The target is the addiction module toxin of the RelE/StbE family from Actinomycetota, and its sequence here is MGLLKEVIRLVVRNDEESLAELRRRHRMHELKGNWAGAKECHVANLGDWLCVWQVSDNLAIFLRTGTPDEIFR
The starting binder is a nanobody, numbered straight along its chain: QVQLVESGGGLVQPGGSLRLSCAASGFTSSPDFLYWVRQAPGKGPEWLSHMDVDDGITKYTDSVKGRFTISRDNAKNTLYLQMNSLKPDDTAVYYCVAVVVDNKIISYWGQGTQVTVSS

This is the structural model for those sequences.
């Protein structure tokens, strides 16, 4: 199981324990501006590999993955 | 080439039931997550339910929780949505969506099947 898949399972679970781990280990935070309402996290501890998603009624909806340049261009 | 084909839609009276099917083919690796999504006329898509294929854990949006059940036949690569206690507000085109996670996230959509709840 790769690093992205591990992160995605936490995102999909969306429970208190998984969100705490995303905040602590993957620097999860909410996006601002044009992406307001979406969340992002870092897939790995190093580098610029991001995962961006939105939550609607406990369901995770994945918007993008990649570098900041690929996602936000 | 990946293909998702929904079926089982139709006209049903309020309070009735329908079972939707989504037949999957052409995947080189098993999808990681499966979703049902609907779109009513003049509205944006509403994401209803998903299943994590690896552990079978399911989730539902509040509007369908307790009435709809997502399930999968592991032998047939077929996803189902059992819809009970249908209401006029459930009228929409229903899509299945398969999410494959590798070094990126890729989503595949079916063509949709129409559900109409009307007396």
């Amino acid at each position: 199981m790769g690093l992205l898949k591990e992160v995605i399972r936490l995102v999909v679970r969306n429970d208190e324990e998984s969100l705490a781990e995303l905040r602590r280990r993957h620097r999860m935070h909410e996006l601002k501006g044009n992406w307001a309402g979406a969340k992002e996290c870092h897939v790995a501890n190093l580098g610029d590999w991001l995962c961006v998603w939105q939550v609607s009624d406990n369901l995770a909806i994945f918007l993008r993955t990649g570098t900041p340049d690929e996602i936000f261009r | 080439q990946v293909q998702l084909v929904e079926s089982g839609g139709g006209l049903v009276q309020p309070g009735g039931s329908l079972r939707l099917s989504c037949a999957a083919s052409g995947f080189t690796s098993s999808p990681d997550f499966l979703y049902w999504v609907r779109q009513a006329p003049g509205k944006g898509p509403e994401w209803l339910s998903h299943m994590d294929v690896d552990d079978g854990i399911t989730k539902y949006t509040d509007s369908v929780k307790g009435r709809f059940t997502i399930s999968r036949d592991n032998a047939k690569n077929t996803l189902y949505l059992q819809m009970n206690s249908l209401k006029p507000d459930d009228t929409a085109v229903y899509y299945c969506v398969a999410v494959v996670v590798d070094n990126k996230i890729i989503s595949y959509w079916g063509q949709g099947t129409q559900v109409t709840v009307s007396s």
Every structure and every binding effect you'll hear about is computed, so please take them as model predictions and not as laboratory findings.

The first design carries two edits, Y35G in CDR1 and D54T in CDR2. Together they are disfavored by the calculation, and the starting binder remains the incumbent. Y35 hydrogen-bonds to the backbone of the target's A60, and G35 has no side chain to do that. D54 packs on the target's R9 and forms a salt bridge with it; T54 keeps the packing but, being uncharged, not the salt bridge. Either loss could plausibly matter, and this design can't separate them.

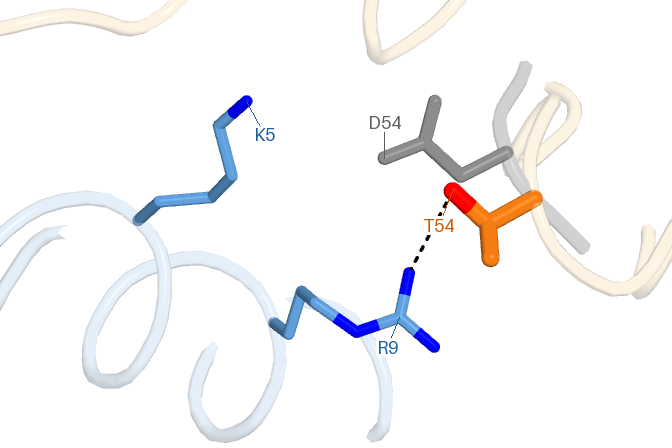
D54T beside the target's K5 and R9, with the old side chain in gray, the new one in orange and the target's residues in blue. Here and below, any dashes link polar atoms that lie close in one sampled model; the text counts only contacts that most of the models share.

Next come H50M and I57Y, both in CDR2. Computed binding goes up, so both edits are carried forward. H50 packs on the target's V12 and L59, while M50 keeps only V12. At the other position, I57 has no steady partner on the target, and Y57 packs on R13. The larger aromatic side chain probably helps by reaching a residue that isoleucine misses, though the two edits are never scored apart.

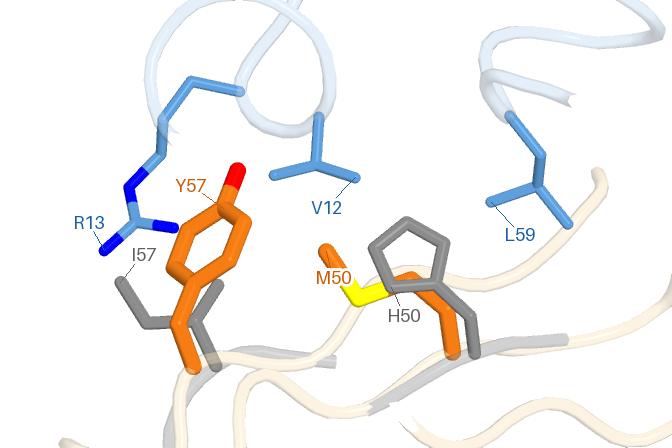
H50M and I57Y, drawn with the target's V12, R13 and L59.

Now a single edit in CDR3, I105L. It is predicted to be helpful, and L105 joins the incumbent. Both side chains pack on the target's I8 and T65. Isoleucine also touches F62, whereas leucine touches L63, and the binder's backbone at 105 now hydrogen-bonds to T65. The two residues are equally greasy, so the gain more likely comes from the shape of the side chain and the contacts that come with it.

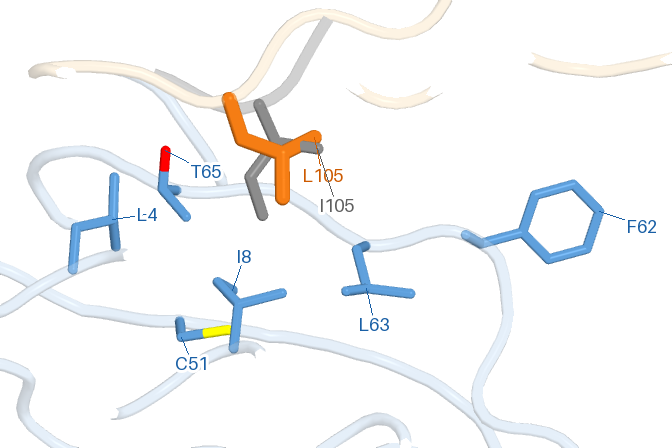
I105L among the target's L4, I8, C51, F62, L63 and T65.

Two positions earlier in CDR3 we have N103G, again on its own. By the score it is level with the incumbent, which stays as it is, with N103 in place. Asparagine here only grazes the target's L4 and W49, and glycine does the same. A side chain that does so little at the interface presumably has little to lose.

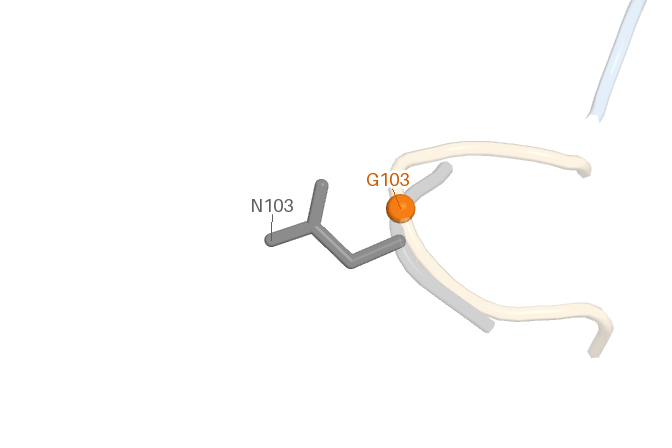
N103G at its place in CDR3, where no target residue is close enough to be drawn.

The next design takes four edits at once: F33L in CDR1, D54L in CDR2, and N103G and K104D in CDR3. The set is favored by the calculation, and all four edits go into the incumbent. L33 still packs on the target's I8 and V12, and trades R9 for F62. L54 packs on R9 without the salt bridge that D54 made. D104 hydrogen-bonds to the target's T65, where K104 made only slight contact. Not everything improves: V101 and L105 both let go of I8. An acid may suit this basic stretch of the target better than lysine does, but N103G is the only one of the four we have seen alone, and there it changed nothing.

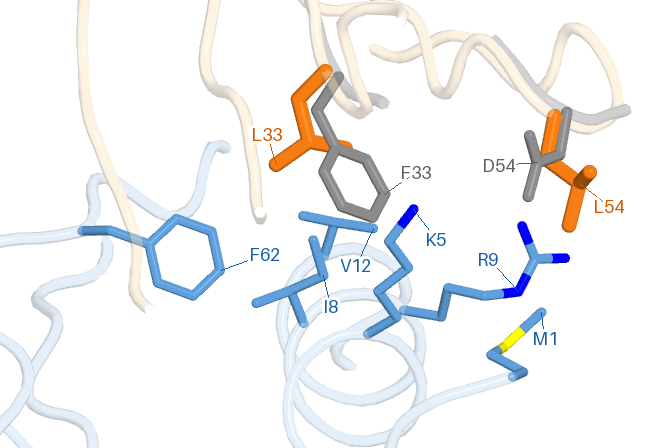
F33L and D54L, with the target's M1, K5, I8, R9, V12 and F62.

We go back to CDR1 for D32S, a single edit. It is expected to hurt, and the incumbent keeps D32. The aspartate packs on the target's K5 and I8 and forms a salt bridge with K5; S32 is left with a faint touch on K5. Serine has no charge to offer a lysine, which probably accounts for part of the drop. The binder's D52 also loses its salt bridges with R9 and R13 in this model, so the damage isn't confined to one residue.

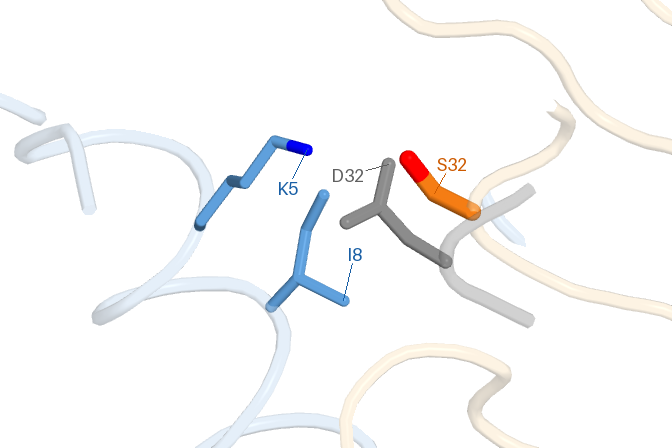
D32S facing the target's K5 and I8.

Another set of four follows: D52S, L54F and Y57N in CDR2, with V101T in CDR3. This design is inferior by the score, and none of it is kept. D52 holds the target's R9 and R13 through salt bridges, and S52 holds neither. Y57 packs on R13, and N57 finds nothing steady. The other two edits look better on paper: F54 packs on K5, I8 and R9, and T101 adds a hydrogen bond to K5. The likeliest reading is that those contacts don't make up for the lost hold on the arginines, but no single edit can be blamed.

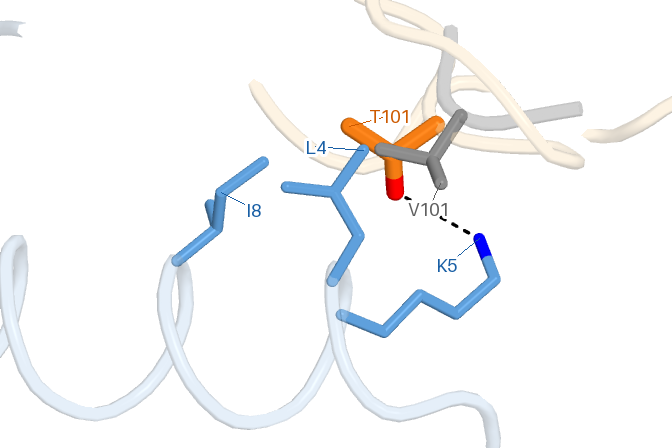
V101T with the target's L4, K5 and I8.

Here the edits are Y35T in CDR1, K59E in CDR2, and V101W and D104S in CDR3. Computed binding goes down by a wide margin, and the incumbent stands. In the incumbent, Y35 hydrogen-bonds to the backbone of A60, and K59 does the same to the backbones of V12, R13 and N58. V101 packs on L4 and K5, and D104 hydrogen-bonds to T65. For the variant, the model can't settle on a placement we could trust, so its new contacts can't be read. Nor can we say which edit is responsible.

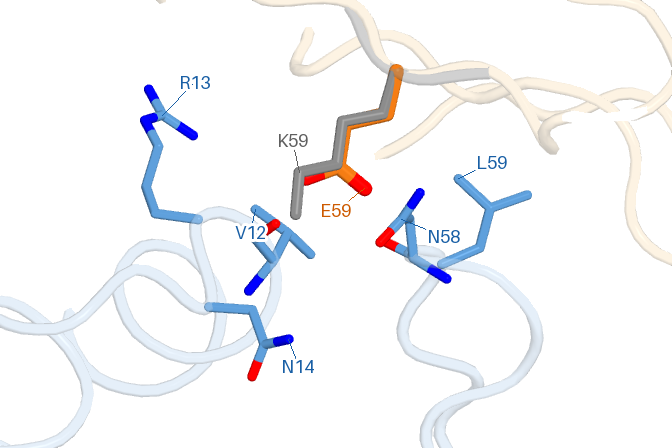
K59E laid onto the earlier design's pose, near the target's V12, R13, N14, N58 and L59.

D32 comes up once more, this time as D32F. The edit is predicted to be harmful, and D32 stays. Phenylalanine still packs on the target's K5 and I8 and even adds R9, but the salt bridge with K5 is gone. So there is no shortage of contact here. What's missing is the negative charge, and serine lacks it too, which makes charge the simplest explanation for both results.

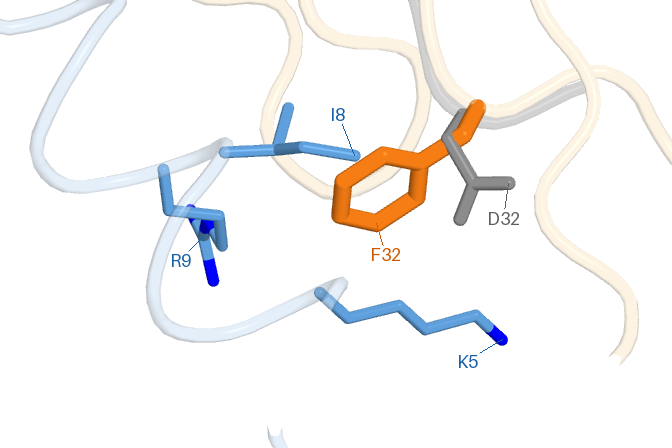
D32F with the target's K5, I8 and R9.

The next pair is Y35I in CDR1 and D55R in CDR2. It is heavily disfavored by the calculation, and the incumbent is unchanged. I35 can't make the side-chain hydrogen bond that Y35 gives to the backbone of A60. D55 forms salt bridges with the target's R9 and R13, while R55 puts a positive charge close to R9. Like charges repel, and that probably weighs heavily, although the two edits are tested only as a pair.

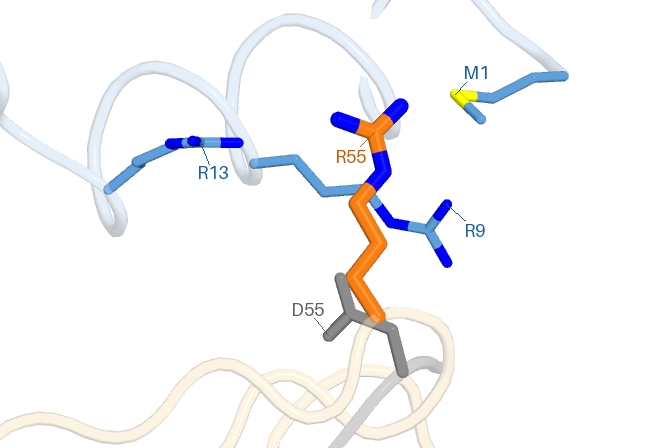
D55R near the target's M1, R9 and R13.

Two acids are now lengthened, D52E in CDR2 and D104E in CDR3. The design is far inferior by the score, and both aspartates stay. E52 keeps the salt bridges with the target's R9 and R13. E104 loses the hydrogen bond to T65 and only brushes L4 and T65. Charge is preserved at both positions, so the extra length may be what disturbs the fit. Even so, the listed contacts don't explain so large a fall.

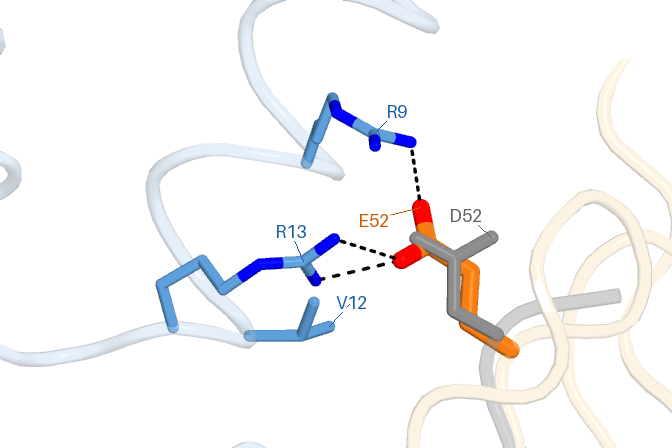
D52E beside the target's R9, V12 and R13.

Four edits again: D52N and Y57T in CDR2, V101Q and D104K in CDR3. They are expected to hurt badly, and the incumbent holds. The whole binder shifts on the target. N52 loses both arginine salt bridges, and T57 and Q101 have no steady partner. K104 ends up packed against R13, positive against positive. Swapping negative charge for neutral or positive on such a basic surface is a plausible cause, but with everything moving at once we can't divide it up.

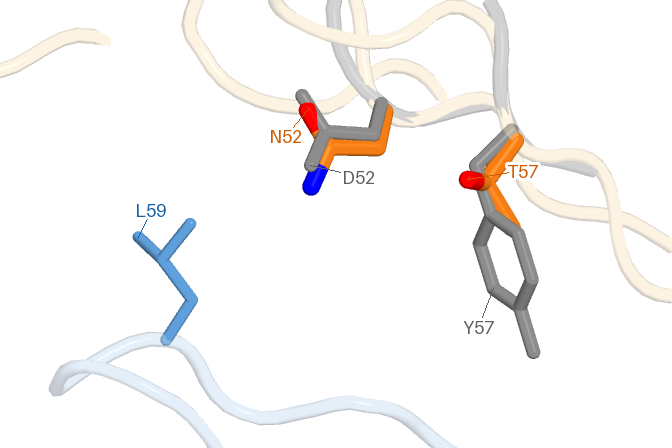
D52N and Y57T near the target's L59, with the old binder laid onto the new pose.

Back at position 105 in CDR3, we have L105F alone. Computed binding goes up, and F105 enters the incumbent. L105 packs on the target's F62 and T65; F105 covers those two and also reaches I8, C51 and R64. A broad aromatic ring probably fills this patch more fully. There are small costs elsewhere, since L33 gives up V12 and M50 gives up L59.

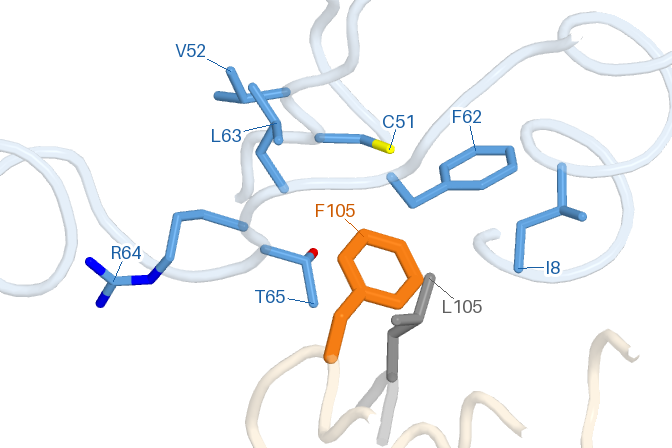
L105F among the target's I8, C51, V52, F62, L63, R64 and T65.

Its neighbor is next, with the single edit D104Q. It is predicted to be harmful, so D104 stays. In the current incumbent, D104 packs on the target's R64, forms a salt bridge with it, and hydrogen-bonds to the backbone of T65. Q104 keeps that hydrogen bond and packs on T65, but it has no charge for R64. Losing the salt bridge is the likely reason.

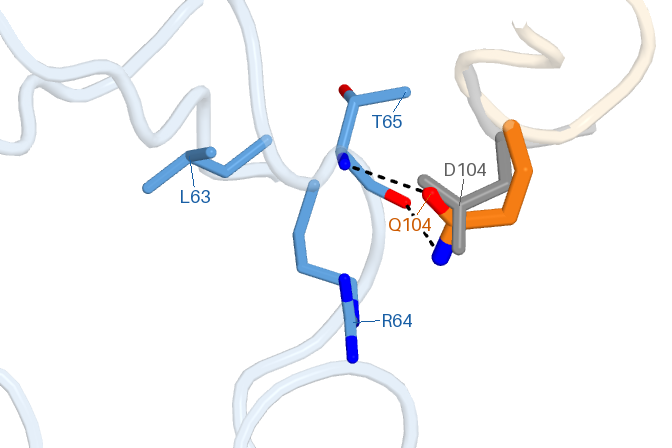
D104Q with the target's L63, R64 and T65.

Y57L in CDR2 is paired with D104N in CDR3. Computed binding falls a long way, and neither edit is kept. L57 packs on the target's V12 and R13, just as Y57 does. N104 loses both the salt bridge with R64 and the hydrogen bond to T65's backbone, keeping only some packing on T65. That points toward position 104, though it is an inference from contacts, because Y57L is never tried alone.

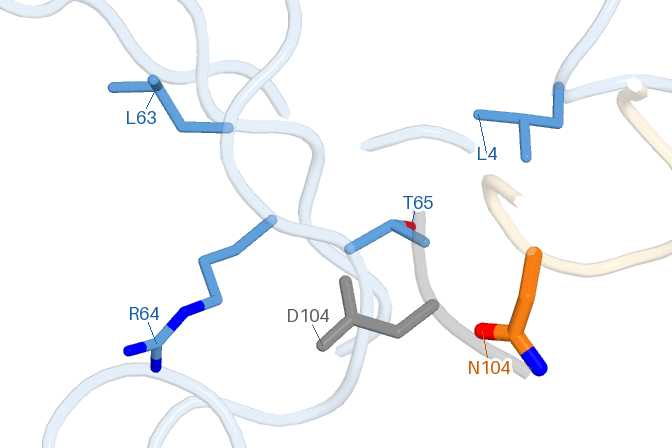
D104N near the target's L4, L63, R64 and T65.

The last design combines D104K and F105V, side by side in CDR3. It is disfavored by the calculation, and the incumbent keeps D104 and F105. K104 merely skims L4 and T65, with the salt bridge to R64 gone. V105 packs on L63 and T65, a smaller footprint than F105 has. Lost charge and lost bulk could each contribute, and this pair doesn't tell us how much.

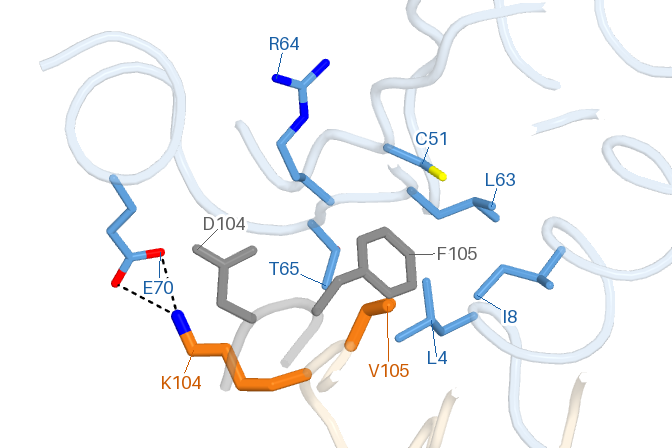
F105V and D104K, with the target's L4, I8, C51, L63, R64, T65 and E70.

The overall best is therefore the incumbent that gained L105F, and it is predicted to bind far better than the starting nanobody: QVQLVESGGGLVQPGGSLRLSCAASGFTSSPDLLYWVRQAPGKGPEWLSMMDVLDGYTKYTDSVKGRFTISRDNAKNTLYLQMNSLKPDDTAVYYCVAVVVDGDFISYWGQGTQVTVSS

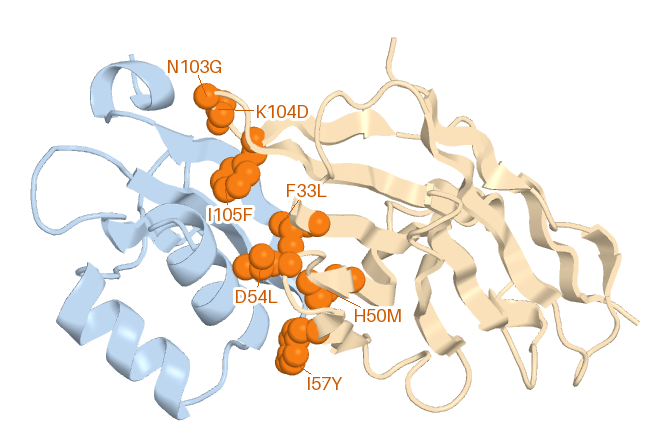
The whole final complex, with the target in pale blue, the binder in pale orange, and the side chains that differ from the start as orange spheres.

So what does this target want from a binder? By these predictions, mostly two things: negative charge for its basic residues, and a large greasy side chain for the patch around I8, F62 and T65.

The clearest evidence is at three binder positions. At 32 the calculation favors aspartate, facing K5; serine and phenylalanine each lose on their own. At 104 it favors aspartate again, facing R64 and T65. Glutamine alone is worse, and serine, glutamate, asparagine and lysine all sit in losing sets. At 105 it favors size and aromaticity: leucine improves on isoleucine, phenylalanine improves on leucine, and valine appears only in a losing pair.

Elsewhere the advice is softer, because the edits came in company. The predictions favor keeping Y35 and K59 for their hydrogen bonds to the target's backbone, D55 for its salt bridge with R13, and V101 for its packing on L4. D52 is also safer left alone, though it makes no notable contact in the final model. M50, L33, L54 and Y57 all arrived in winning sets, so they are reasonable choices without being proven one by one. Position 103 seems free to vary, at least between asparagine and glycine.

What to avoid, then, is positive charge facing R9, R13 or R64, and the loss of an acid that is already paired with a basic residue. Be wary, too, of assuming that more contact means better predicted binding: D32F gains a contact and still loses.